User: The target is an allene oxide cyclase barrel-like domain-containing protein from Euzebyales. How does this 92-residue minibinder sit on it?

Target: MAMAGHGGESRGQLLIVRTRGVRDAFVDVGQRGESPGDFILFEETVRDRNGGRVIGRDSVRGELALRTFTIEGTIQIFRKGKIRVASTVFGQRDNAYAVTGGTGAYKGVGGELSVFDLAGGDTLLVFDLVR

Starting design: MSDYQIVIQALKLFYQLIEKVSNSKLGKKLAERIKSLAKKFKDSKSPDDFEVEDPEINKELKDILSILRKNSKGFKNHYYNKFLKKKRKRKK

The predicted pose of the binder on its target:
Amino acid sequence: MAMAGHGGESRGQLLIVRTRGVRDAFVDVGQRGESPGDFILFEETVRDRNGGRVIGRDSVRGELALRTFTIEGTIQIFRKGKIRVASTVFGQRDNAYAVTGGTGAYKGVGGELSVFDLAGGDTLLVFDLVR
Amino acid sequence: MSDYQIVIQALKLFYQLIEKVSNSKLGKKLAERIKSLAKKFKDSKSPDDFEVEDPEINKELKDILSILRKNSKGFKNHYYNKFLKKKRKRKK
């Protein structure tokens, strides 16, 4: 009997894209001022890390909770698949998001997304994907 | 031959992050690592310019990313910050 091939597990894969806002919509629920339940919707183009070629799109929802802000979204890479992300923001420097799944080429992924603002208003998304 | 330009632009994005959060010592160290990484990217082959498949490049970028996260002083959550700007009172 051969030794059990408990071979190495999935390799981490970095996916590095740049996003640019297209539109957003803010929904103020209830009274004026900051109130739980207010939410915002974002739509962005997903671009290669150079920012020139559009390679996808994303849709993100953010909602104010009692003392936190919840975020969920889907990033689609054209002709490859979708990546789902979510997080609860506990502070201003909390810029990590869980990768909760994917479709197509990204079926079965987990991992983490880091989001960084760039000069000029674009955003850098760095996915540390695991399978 | 556009692979070299793609790598340089990706590393310029990382360099922008370093400039935002680096002091002079850390910034110089990370800049040197980015420069070394650019040479490795020059030789890398990938069907897509947004997926990094080379294991050595992956490891180095993850290490750099980890350092940036631990030393980031000014990175605010992108979506929350945009929400707060939009939340500015409707009365305004």

Expert: The binder's helix 4 sets Tyr79 and Phe83 into hydrophobic patches on the target's strands. Helices 1 and 3 meet target Phe116, while binder loop residues Phe50 and Val52 pair backbones with target Ile16 and Leu14. All structures and outcomes here are computed predictions, not measurements. Each design is compared with its parent, the best so far.

User: What do V52A, E53D, Y79N and R90K do?

Expert: The design ranks far worse and has no reliable pose. In the parent, Tyr79 lies against target Phe42, Val60, Ile71, Tyr97 and Val115. Small, polar asparagine probably suits that pocket poorly, though the other changes may contribute.

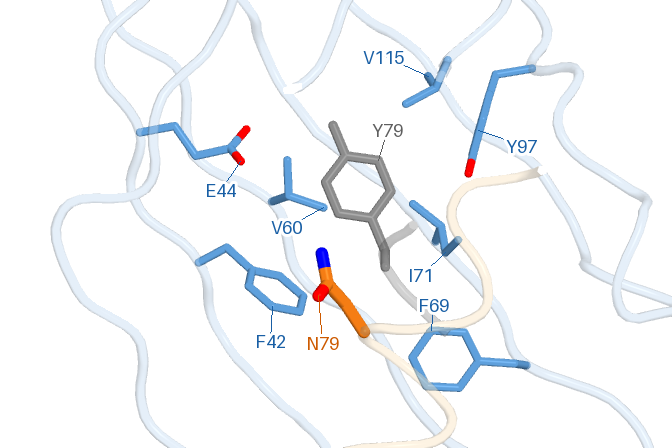
Y79N overlaid on the parent's pose, with the old side chain gray, the new one orange and target residues, including Phe42, Ile71 and Tyr97, blue. These views use one predicted model apiece and draw its polar contacts as dashes; some don't hold up in repeat predictions, and the text doesn't count them.

User: And L61Y, R69S and Y79V?

Expert: They are predicted to destabilize the complex greatly, and the binder's placement is uncertain. Valine is hydrophobic but may be too short to replace Tyr79. On helix 3, serine cannot reproduce Arg69's salt bridge to target Glu112.

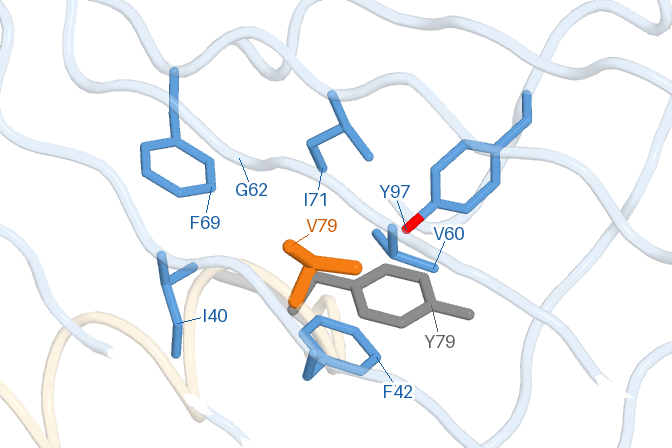
Y79V beside target Phe42, Val60 and Ile71.

User: What about K62F with Y80R?

Expert: This ranks worse. The parent's Lys62 pairs with target Asp128 and its Tyr80 rests on target Phe69, but without a dependable pose the new contacts are unknown.

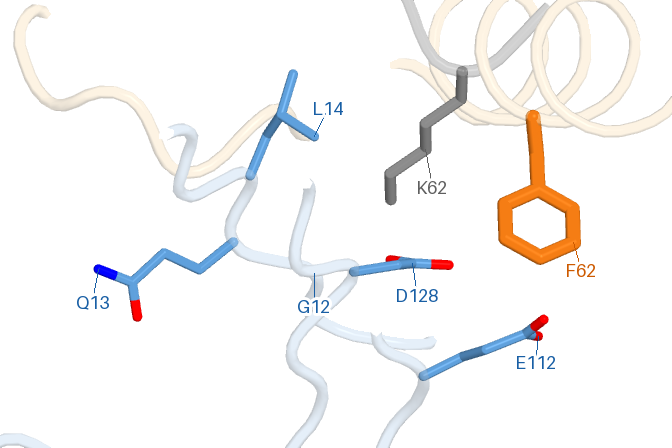
K62F near target Leu14 and Asp128.

User: How do N58M, K62H and R69W fare?

Expert: These helix 3 changes are predicted to destabilize the complex. All three side chains still touch the target, but give up salt bridges to its Asp128 and Glu112 and hydrogen bonds to its Leu14 backbone and Ser114. The new packing apparently does not compensate.

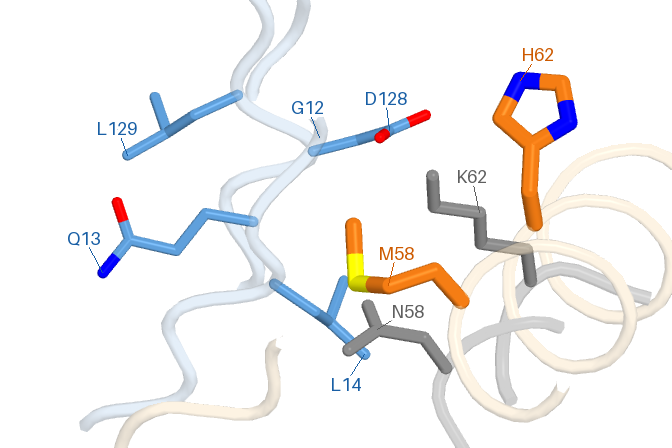
N58M and K62H with target Gln13, Leu14 and Asp128.

User: What happens with Q5E, I6N and A10I?

Expert: The design ranks better and becomes the parent. On helix 1, Ile10 leans on target Arg49 as alanine did, Asn6 only grazes it, and Glu5 has no lasting contact. The contacts do not explain the gain.

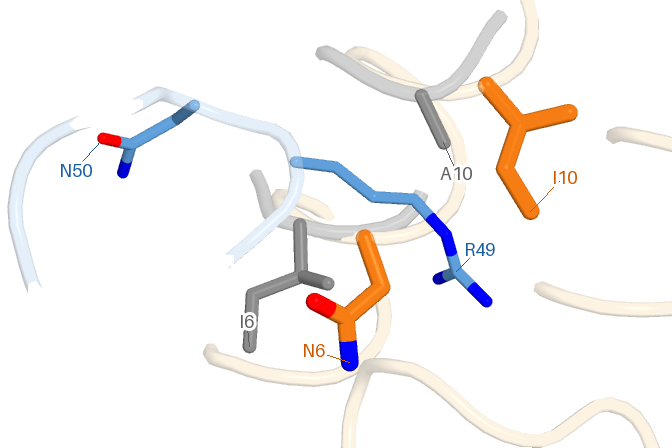
A10I and I6N beside target Arg49 and Asn50.

User: And N58A, K62I, R69K and F75Y?

Expert: The ranking is essentially unchanged, so the parent stays. The hydrogen bond to target Leu14 and salt bridge to Asp128 go, while binder Lys69 and Tyr75 add hydrogen bonds to target Ser114 and the Val115 backbone. Gains and losses may cancel.

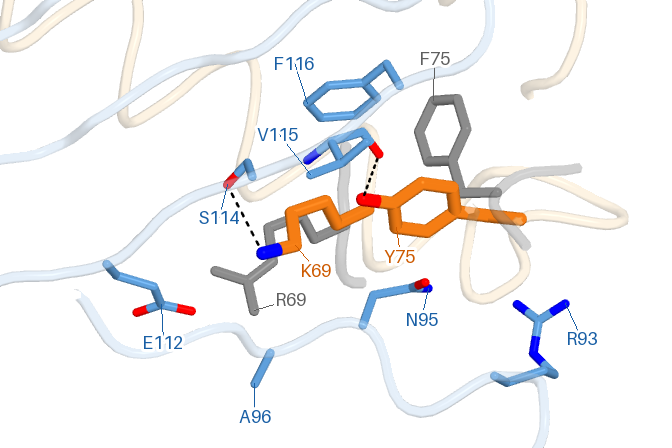
F75Y and R69K near target Glu112, Ser114, Val115 and Phe116.

User: What comes of L17V with F83D?

Expert: A large destabilization is predicted. Binder Val17 still meets target Phe116. Phe83, however, covered target Phe26, Asp38, Phe39, Ile40, Leu64 and Phe69, and aspartate reaches only Ile40 and Phe69. A charge in this oily patch is the likelier cause.

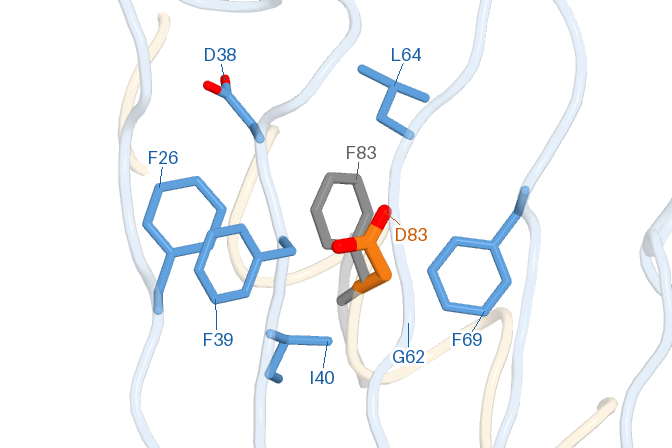
F83D among target Phe26, Ile40, Leu64 and Phe69.

User: How about K76I, F83W and K87N?

Expert: That design ranks worse. Binder Trp83 keeps phenylalanine's partners, and position 76 stays peripheral. Asn87 trades packing on target Phe26, Gly33 and Glu34 for a hydrogen bond to Glu34. Either the bulkier ring or that trade could be responsible.

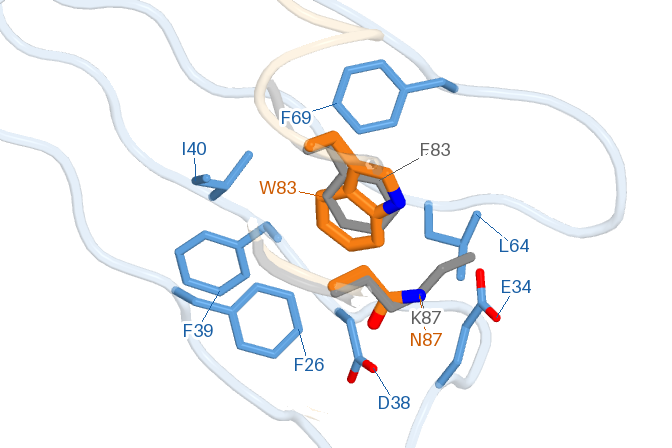
F83W and K87N with target Phe26, Glu34 and Ile40.

User: What do F50N and R69L do?

Expert: They are predicted to stabilize the complex, and both carry forward. Binder Asn50 gives up phenylalanine's packing on target Leu15, Ile55 and Ile77 but keeps the backbone hydrogen bond to Ile16, suggesting the ring is dispensable. Binder Leu69 exchanges a salt bridge to target Glu112 for packing on Asn95, Ser114 and Phe116. Neither change can be credited alone.

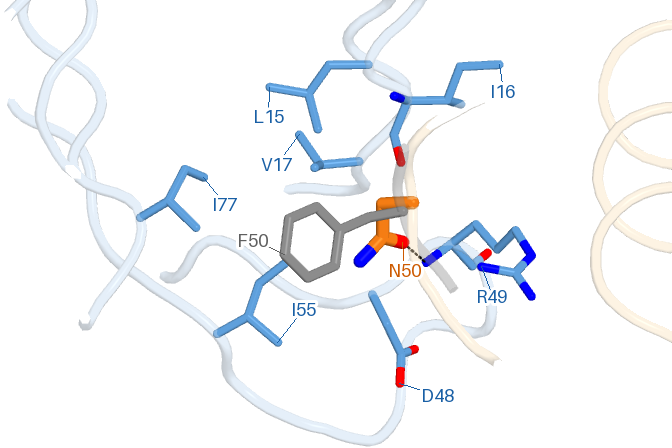
F50N beside target Ile16, Val17 and Asp48.

User: And L13M, E51K, F75S and Y79W?

Expert: Together they rank far worse. Binder Trp79 keeps the pocket contacts and adds a hydrogen bond to target Glu44. In the binder's loops, though, Lys51 loses glutamate's links to target Gln13 and Lys80, and Ser75 leaves target Phe116. The fault need not be tryptophan's.

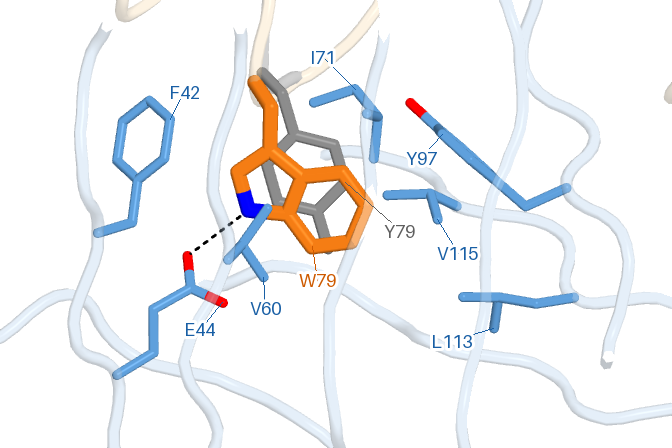
Y79W among target Phe42, Glu44 and Tyr97.

User: What about E51M, K62L, K73P and Y79K?

Expert: These are predicted to destabilize the complex severely. Binder Lys79 pairs with target Glu44 but loses Tyr97 and Val115, and its charge probably sits badly in the pocket. Binder positions 51 and 62 also lose their salt bridges.

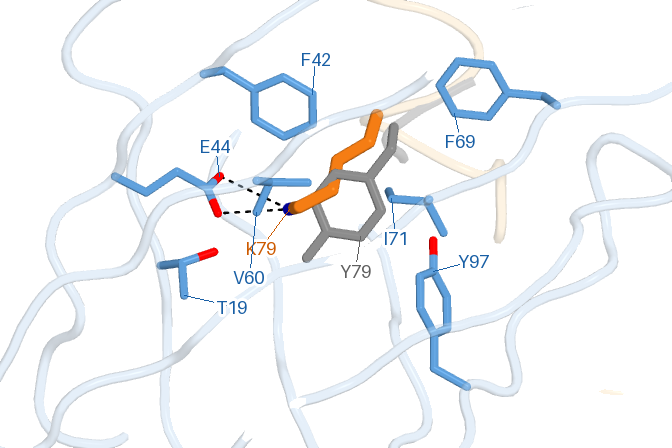
Y79K near target Phe42, Glu44 and Ile71.

User: How do E5K, Y80A, F83N and K86E fare?

Expert: Far worse than the parent. Binder Asn83 touches only target Ile40 and Phe69, as aspartate did, so even an uncharged polar group seems unsuitable. Further along helix 4, Glu86 puts a like charge beside target Asp24, where lysine made a salt bridge.

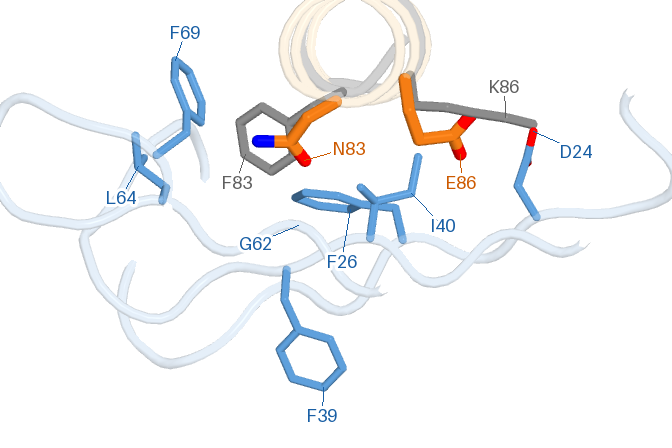
F83N and K86E with target Asp24, Phe26 and Ile40.

User: And F14H, E51Q and Y80I?

Expert: The design ranks far worse. Binder Ile80 keeps its partners and adds target Val89, but Gln51 loses the bonds to target Gln13 and Lys80. His14 gives up target Val126, and helix 1 sheds other packing. Those losses may outweigh the added contact.

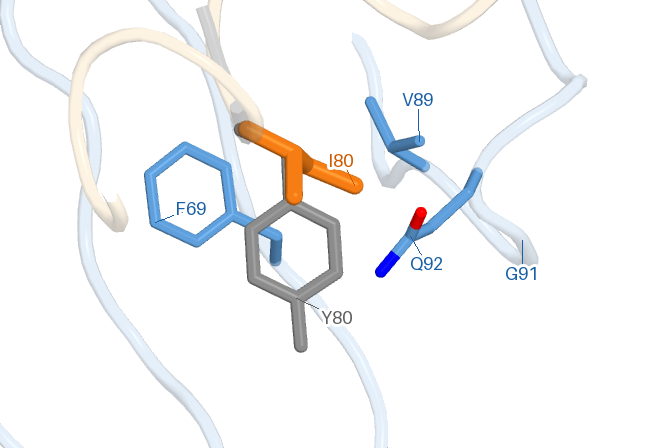
Y80I beside target Phe69, Val89 and Gln92.

User: What happens with Q9L and H78P?

Expert: The pair is predicted to destabilize the complex. Binder Leu9 settles against target Asn50, but Pro78, at the start of helix 4, loses histidine's hydrogen bonds to target Glu44, Asp117 and Thr123. Packing alone seems a poor substitute.

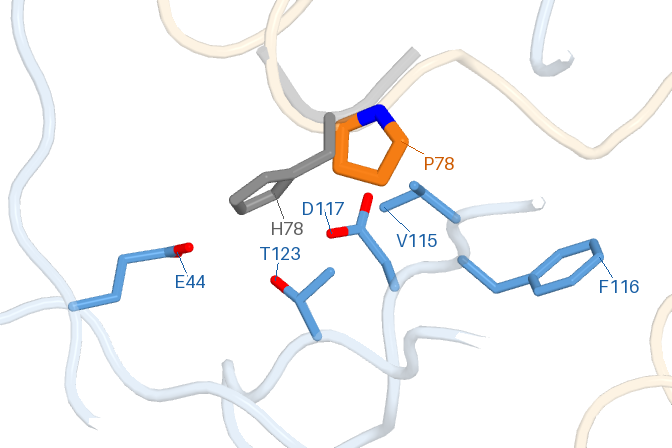
H78P near target Glu44, Asp117 and Thr123.

User: What about L13D, L65T, G74N and Y80L?

Expert: This ranks better and becomes the parent. On helix 1, Asp13 trades packing on target Arg49 and Leu124 for a salt bridge to Arg18, a plausible source of the gain, though not isolated. Binder Thr65 retains target Phe116 and Val126, Leu80 keeps tyrosine's partners, and Asn74 makes no persistent contact.

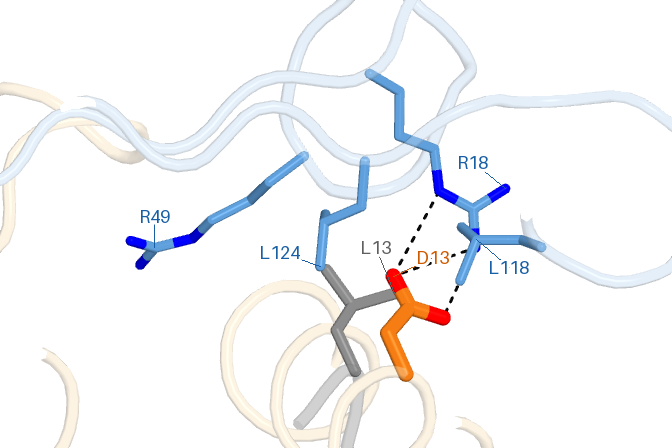
L13D with target Arg18, Arg49, Leu118 and Leu124.

User: And D13I, L80V and F83M?

Expert: They rank worse. Binder Ile13 forfeits the salt bridge to target Arg18, and Met83 no longer reaches target Leu64, while Val80 keeps the same neighbors. Either loss could matter.

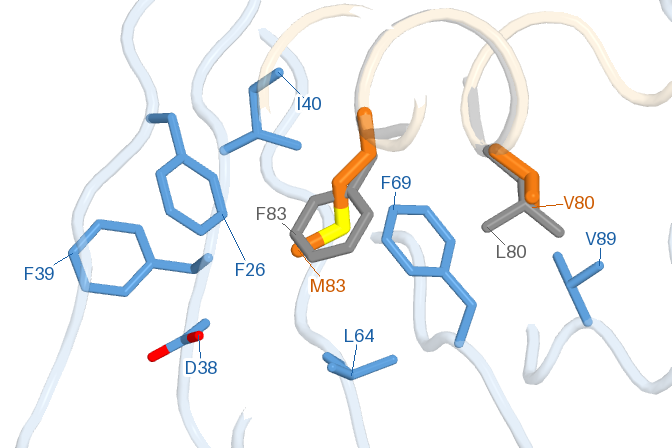
F83M and L80V among target Phe26, Leu64 and Phe69.

User: Which design is best overall?

Expert: The one carrying Q5E, I6N, A10I, L13D, F50N, L65T, R69L, G74N and Y80L. It ranks far better than the start, with a confidently predicted interface.

Final design: MSDYENVIQILKDFYQLIEKVSNSKLGKKLAERIKSLAKKFKDSKSPDDNEVEDPEINKELKDITSILLKNSKNFKNHYLNKFLKKKRKRKK

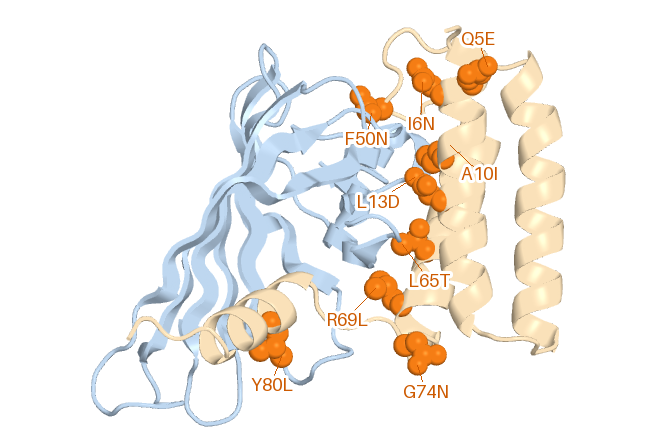
The final complex, with the target pale blue, the binder pale orange and side chains that differ from the start as orange spheres.

User: What does this target want from a binder?

Expert: The predictions favor a helix 4 anchored by Tyr79, in the pocket around target Phe42 and Ile71, and by Phe83, on the patch around target Phe26 and Leu64. Polar partners surround this core: binder His78 hydrogen-bonds to target Asp117 and Thr123, while binder Lys86, Glu51 and Asp13 pair with target Asp24, Lys80 and Arg18, respectively.

They also favor backbone pairing through binder positions 50 and 52, and hydrophobic cover for target Phe116 from binder Leu17, Leu69 and Phe75. Binder positions 50 and 80 need not be aromatic.

Because the changes come in groups, individual roles remain inferences. Still, the predictions argue against small or charged replacements at binder positions 79 and 83, proline at 78, an acid at 86, and losing the acid at 51.